Researcher: The target is a chalcone isomerase domain-containing protein from Kangiella, or possibly one domain of it: MRIPTLTLLAAIANTAMADLPQSISHTKGAFQLCAEERVSKLWFDIVDVGVYYPNCDSAEHIFDNQTKLLRFSYLREVEGQQFTEGADEYLHENLNSNVLDMCSEPFRAINSVYKDVSAGDYYDLFLFQDEGLKLYLNDNHLHDMTNTDCHSQYLNVWFGKETMDSQFNDLAKKIKTLAK

The starting design is a 63-residue minibinder: VLYLLYRIFAKSPRMRRRFKRLLRYIKRFNNGEIDEDDLFFRMFEFFDDLFKFIRRRRRRRRR

Predicted complex (target, then binder):
């Protein structure tokens, strides 16, 4: 009984096209893809991350507190508890105690809503300059963080001094390169 | 090796939960629910997290 290896390779090639869309529509406007990275560990692809702005020419840096969207399109199964633990871990690693104390409840609230994902699932994290942060899973609304002092600080989960993966630094650099 | 891991788990609820998660993946592999590549990734993921945990505790103590 032999199953040819070529059949497995062909299946892998066909699934690699779960790409980030160039444009995403929201009731508050359209978002354009400005930078993207594929996050991997060794040879294992984990997630495609895209940074979207209404207009890519306005981008300055990832912490610029402008209206933007981060899409995380997963390529592997991840448990919700892994998101919760990882977000808490990196916020504590990257933020001082004053910010952690100020934002402890907003951070706890959003970190508690993460759900299990499979390959093909995506999270959308909308940051609206004057309205805070909105989290969606596959277009299903999960959470609003309305505290505008804390919503941009939440980006320290991925873009702080300590990063989960070096590709997040590359993504932030691409955004900065767009700036004039 | 197991004794050292036991001491780490006594100190960290986070690492205990991550180890329990790895044990669930091993069970899923034995049941045929995930393949060898998935299991290898989850083992790598666990040890990567463990090494990060150890380095951060040493860094905080030394300052």

What is the site like?

Modeller: It is largely acidic. The target presents E85, E89 and E93 in helices and E77, E79 and E162 in loops, alongside a hydrophobic patch of L42, F44 and I46 flanked by K41 and R76. The binder meets it with helices 2 and 3. All the structures here, and all judgements of whether binding rises, falls or holds, are computed rather than measured.

Researcher: Taking the starting design as the parent sequence, is F41I beneficial, detrimental or neutral?

Modeller: Strongly detrimental, by prediction. Binder F41, in helix 3, rests against target F44, I46 and R76. The variant cannot be placed reliably. Isoleucine is still hydrophobic, so the patch may need the reach and flat face of a ring.

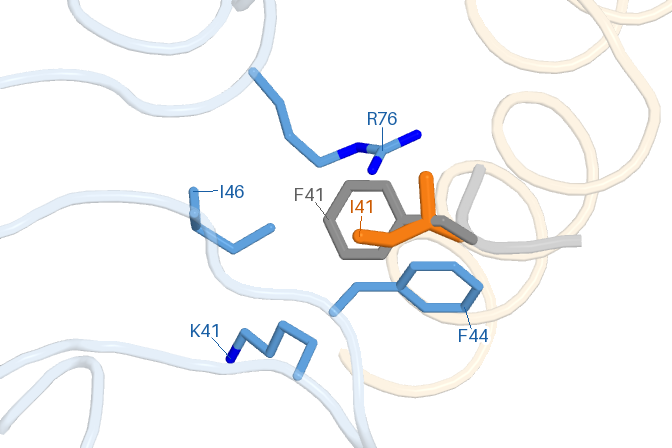
F41I near target K41, F44, I46 and R76, with the old side chain gray, the new one orange and target residues blue. Only one of the repeated predictions is pictured each time, with dashes for its possible hydrogen bonds; the text follows the consensus of the predictions, so the two can differ.

Researcher: Does R42Q hold the target more firmly than the parent sequence does?

Modeller: No, less firmly, in the model. Binder R42, in helix 3, hydrogen-bonds to the backbone of target E77. The variant's pose is uncertain, but glutamine is shorter and uncharged, plausibly a poorer partner for this acidic loop.

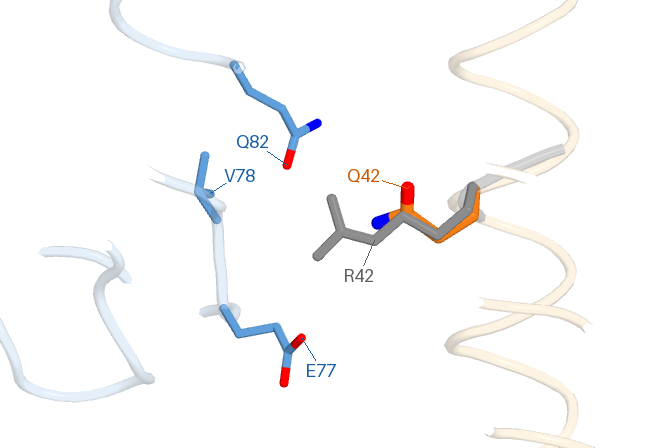
R42Q near target E77, V78 and Q82.

Researcher: Would you keep R28M or drop it?

Modeller: Either way; predicted binding hardly shifts. In helix 2, binder R28 forms a salt bridge with target E77, whereas methionine finds no lasting partner. Binder R42 gains a hydrogen bond to target Q82, so the bridge may be dispensable or compensated. The parent sequence stays.

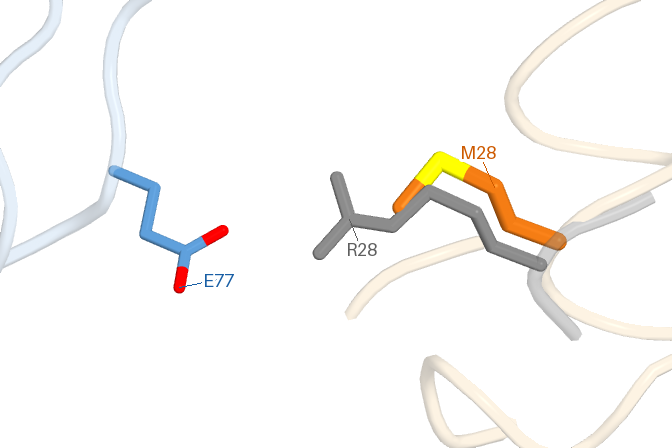
R28M near target E77.

Researcher: How do R28H, F41Y and K52Q together change affinity?

Modeller: They are predicted to lower it. These binder positions normally supply the bridge to target E77, the ring on the hydrophobic patch, and a hydrogen bond from K52, in helix 3, to the backbone of target M164. With no dependable pose, I cannot single out a cause.

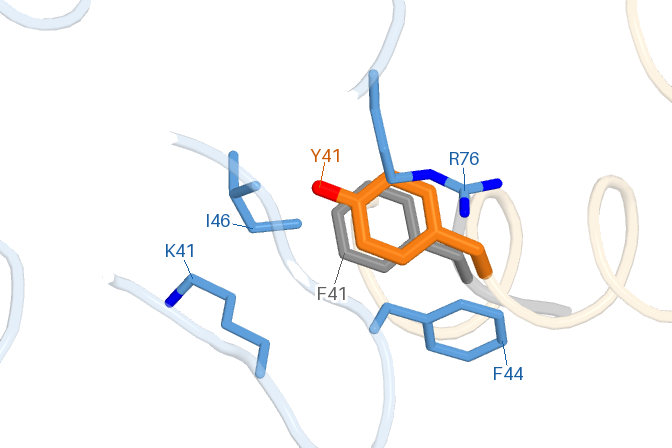
F41Y near target K41, F44, I46 and R76.

Researcher: Which label fits Y25N with F40Y and R42K?

Modeller: Detrimental, as computed. In helix 2, binder N25 loses the tyrosine's hydrogen bond to target E79. In helix 3, Y40 keeps contact with target F44 but not W43, and K42 swaps the backbone bond for a salt bridge with target E77. Binder D37 also pairs with target R76. Evidently new bridges need not make up for what is lost.

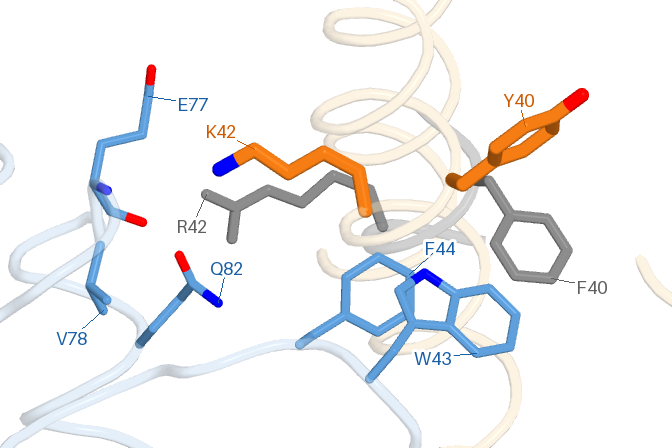
R42K and F40Y near target W43, F44, E77, V78 and Q82.

Researcher: Is the target held more firmly with R18Q, Y25L and R56N?

Modeller: No, far less firmly by prediction, and the pose is unresolved. In the parent sequence, binder R18 in helix 2 bridges to target E85 and E89, and Y25 bonds to E79. Binder R56, in helix 3, bridges to target E89, E93 and E162 and hydrogen-bonds to Y90. Removing two cations and a hydroxyl probably costs too much on this acidic surface.

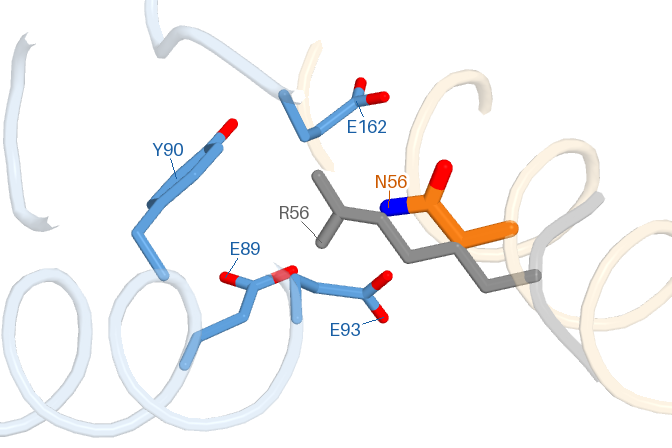
R56N near target E89, Y90, E93 and E162.

Researcher: Keep or drop R14L?

Modeller: Keep it; predicted binding improves. Binder R14, in helix 2, bridges to target D88 and leans on E89. Leucine gives up the bridge and nestles against target E85 and E89. Glutamates have nonpolar carbons beneath their charged tips, and covering those may be worth more than an exposed ion pair. This becomes the parent sequence.

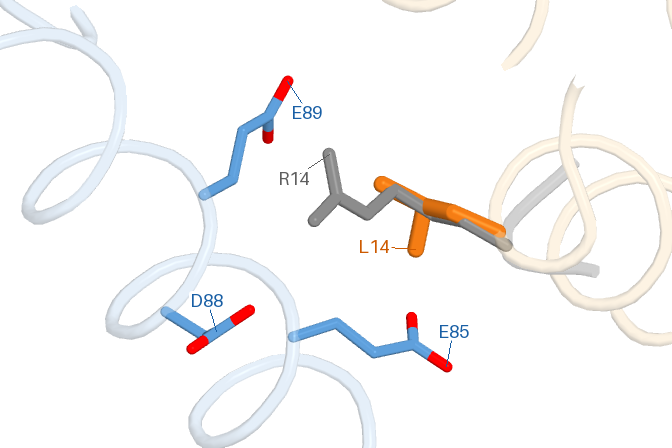
R14L near target E85, D88 and E89.

Researcher: What do R21N, F41L and K52M do to affinity?

Modeller: They are expected to lower it sharply. Binder R21, in helix 2, bridges to target E79 and E85, which asparagine cannot do. Leucine removes the ring from the hydrophobic patch, and methionine cannot donate lysine's bond to target M164. No reliable pose emerges, though the result echoes F41I.

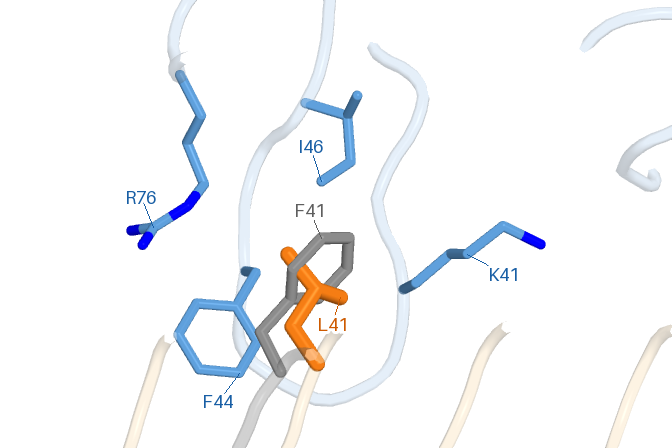
F41L near target K41, F44, I46 and R76.

Researcher: How would you label F41Y, F44V and K52P combined?

Modeller: Detrimental, according to the prediction. Binder Y41 still lies against target F44, I46 and R76. Binder V44, also in helix 3, retains target L42, but both positions lose target K41. Binder D48 now rests against that lysine and sits near the like-charged target D165. Proline forfeits the bond to target M164 and could distort the helix, though its share is not isolated.

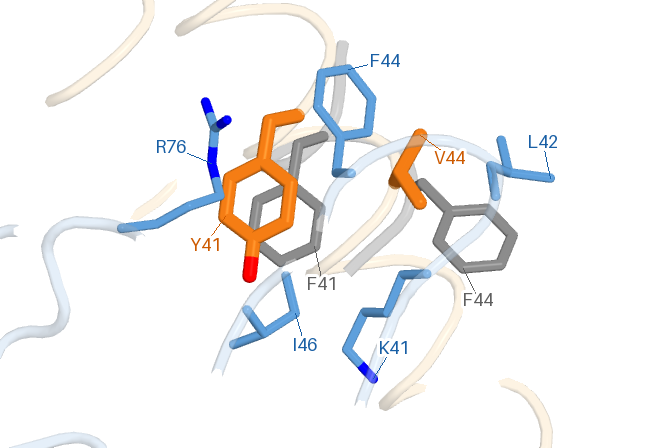
F41Y and F44V near target K41, L42, F44, I46 and R76.

Researcher: Do D37N, K52A and R56W give a firmer hold?

Modeller: No, the modelled hold is much weaker. In helix 3, binder N37 sits more closely against target F44 than aspartate does, but A52 and W56 have no stable partners. Binder R55 and R59 also lose their bridges to target E162. This end of the helix seems to disengage, and tryptophan's bulk is unlikely to replace arginine's charge.

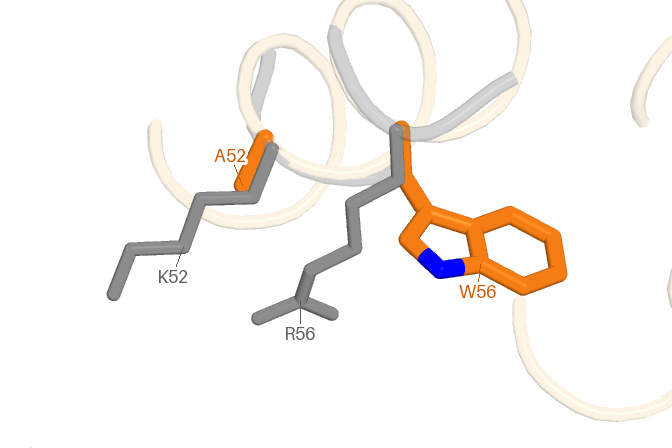
R56W and K52A, with the old binder laid onto the new pose and no target residue close enough to draw.

Researcher: Would you keep K52N on its own?

Modeller: Drop it; computed binding suffers. Binder K52 sits near target K41, so removing its charge might seem helpful. But asparagine loses the bond to the M164 backbone, probably for lack of reach. Binder R18 gains a bridge to target E85, which apparently does not compensate.

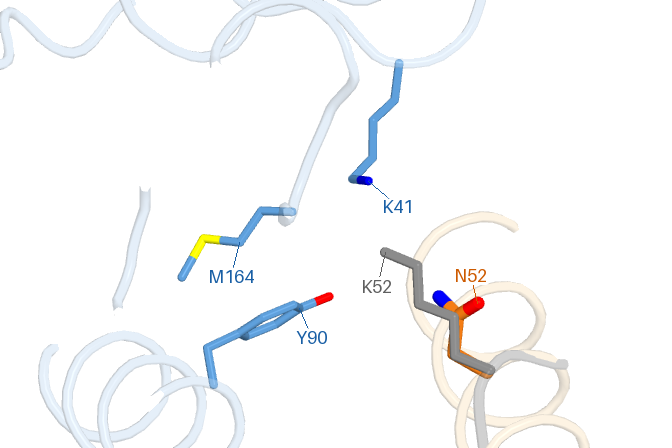
K52N near target K41, Y90 and M164.

Researcher: How does affinity respond to F40Q, F41Y and F44V?

Modeller: It is predicted to rise. Binder Q40 only grazes target F44, where phenylalanine lies against both W43 and F44. Binder Y41 keeps a ring on target F44, I46 and R76, and V44 fits against target L42 and F44. Elsewhere, binder D37 bridges to target R76, R42 bonds to Q82 and D48 leans on K41, while R28 loses E77.

Smaller neighbours may let the ring and helix settle better, but no substitution earns the credit alone. F41Y and F44V also appear in the K52P variant, so the contrast points to proline hurting, F40Q helping, or both. All three substitutions enter the parent sequence.

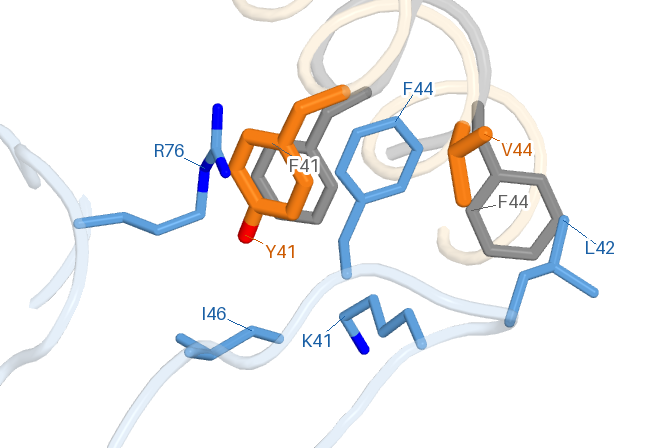
F41Y and F44V near target K41, L42, F44, I46 and R76.

Researcher: In this background, what label does K52N get?

Modeller: Detrimental again, in the prediction. Asparagine merely brushes target Y90 and loses the M164 backbone bond, although binder Q40 moves against target F44. The same loss in two backgrounds strengthens the case for lysine's long reach.

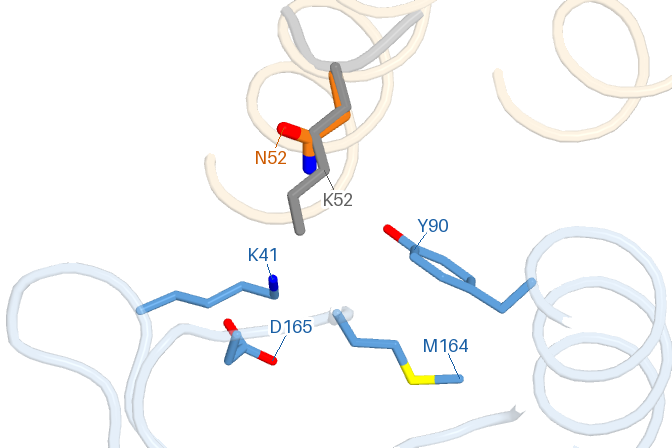
K52N near target K41, Y90, M164 and D165.

Researcher: Does D38M tighten the hold?

Modeller: No, it is modelled as about equally firm. In helix 3, binder D38 trades its bridge to target R76 for methionine's contact with E77. Binder Y41 also touches target E77 and bonds to its backbone, and Q40 rests on target F44. These changes may balance out, and the parent sequence stays.

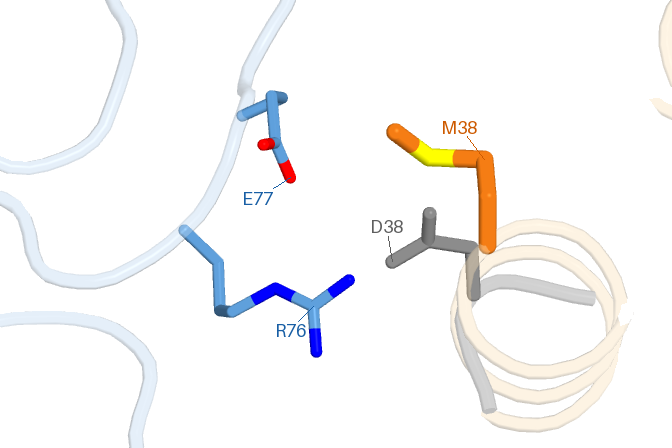
D38M near target R76 and E77.

Researcher: Keep or drop Q40N with Y41R and R56N?

Modeller: Drop it; predicted binding suffers badly, and the pose is undetermined. Binder Q40 contributes little contact to begin with. More plausibly, the trouble is replacing the ring at 41 with a cation beside target R76, or losing binder R56's bridges to target E89 and E162.

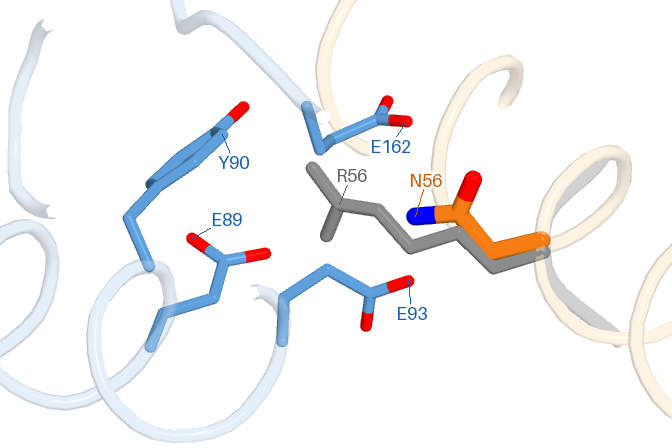
R56N near target E89, Y90, E93 and E162, with the variant laid onto the earlier design's pose.

Researcher: What happens to affinity with Y25V, K52Q and R56E?

Modeller: A large drop is predicted, with no trustworthy pose. Valine cannot make binder Y25's bond to target E79, and glutamine may fall short of target M164. Glutamate at 56 would face target E89, E93 and E162, likely turning attraction into repulsion.

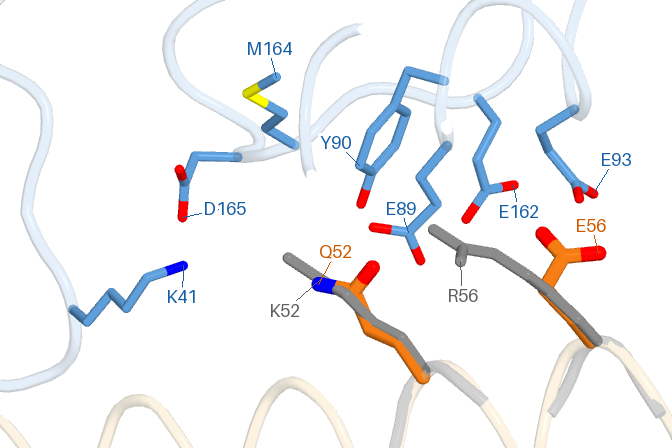
K52Q and R56E near target K41, E89, Y90, E93, E162, M164 and D165, with the variant laid onto the earlier design's pose.

Researcher: Is R42Y beneficial, detrimental or neutral?

Modeller: Detrimental, as modelled. Binder R42 bonds to both the backbone of target E77 and to Q82, while tyrosine bonds only to E77. Arginine's charge and multiple hydrogen-bond donors seem to suit this spot together, which would also fit the glutamine and lysine variants.

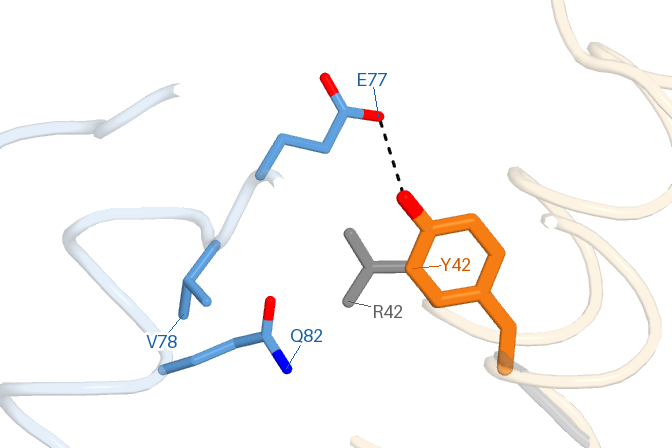
R42Y near target E77, V78 and Q82.

Researcher: Do R42E, V44F and R59K hold the target more firmly?

Modeller: No, much less firmly, by prediction. Binder E42 loses both hydrogen bonds and only skims target Q82. The restored binder F44 adds contact with target K41, while K59, in helix 3, loses arginine's bridge to target E162. Binder R18 and R28 gain bridges and D37 meets target F44, but L14, E45 and D48 each lose a contact. Charge reversal beside the acidic loop is a likely contributor.

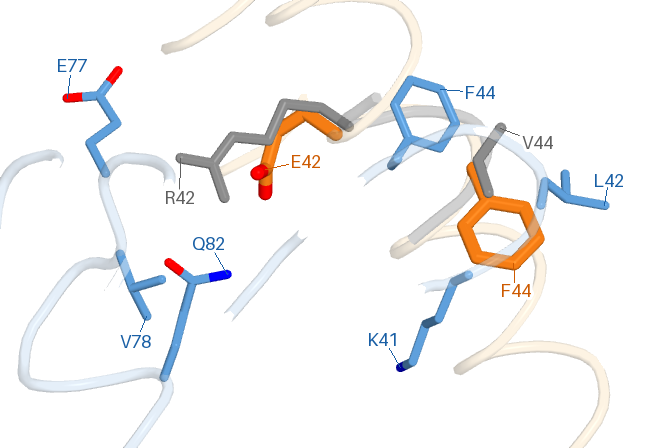
V44F and R42E near target K41, L42, F44, E77, V78 and Q82.

Researcher: Which design comes out best overall?

Modeller: The one carrying R14L, F40Q, F41Y and F44V. It is predicted to bind far better than the start, with a confidently modelled interface: VLYLLYRIFAKSPLMRRRFKRLLRYIKRFNNGEIDEDDLQYRMVEFFDDLFKFIRRRRRRRRR

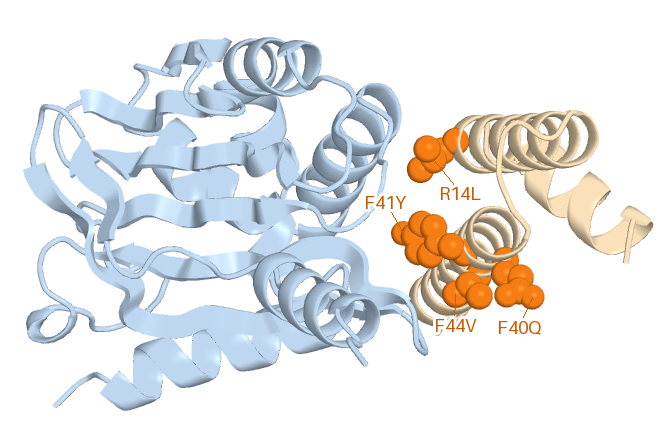
The whole final complex, with the target pale blue, the binder pale orange and side chains that differ from the start as orange spheres.

Researcher: What does this target want from a binder?

Modeller: The predictions favor an aromatic ring at binder position 41, against target F44, I46 and R76, with tyrosine working alongside the smaller Q40 and V44. They favor arginine at 42 for target E77 and Q82, lysine at 52 for the M164 backbone, and leucine at 14 against E85 and E89.

Binder R56 appears central among the target's glutamates, supported by R18, R21, R59 and Y25, though these are only ever changed in combination. Positions 28 and 38 each tolerate methionine. The predictions argue against nonaromatic side chains at 41, replacing R42, shortening K52, and removing or reversing the positive charge that faces the glutamate cluster around position 56.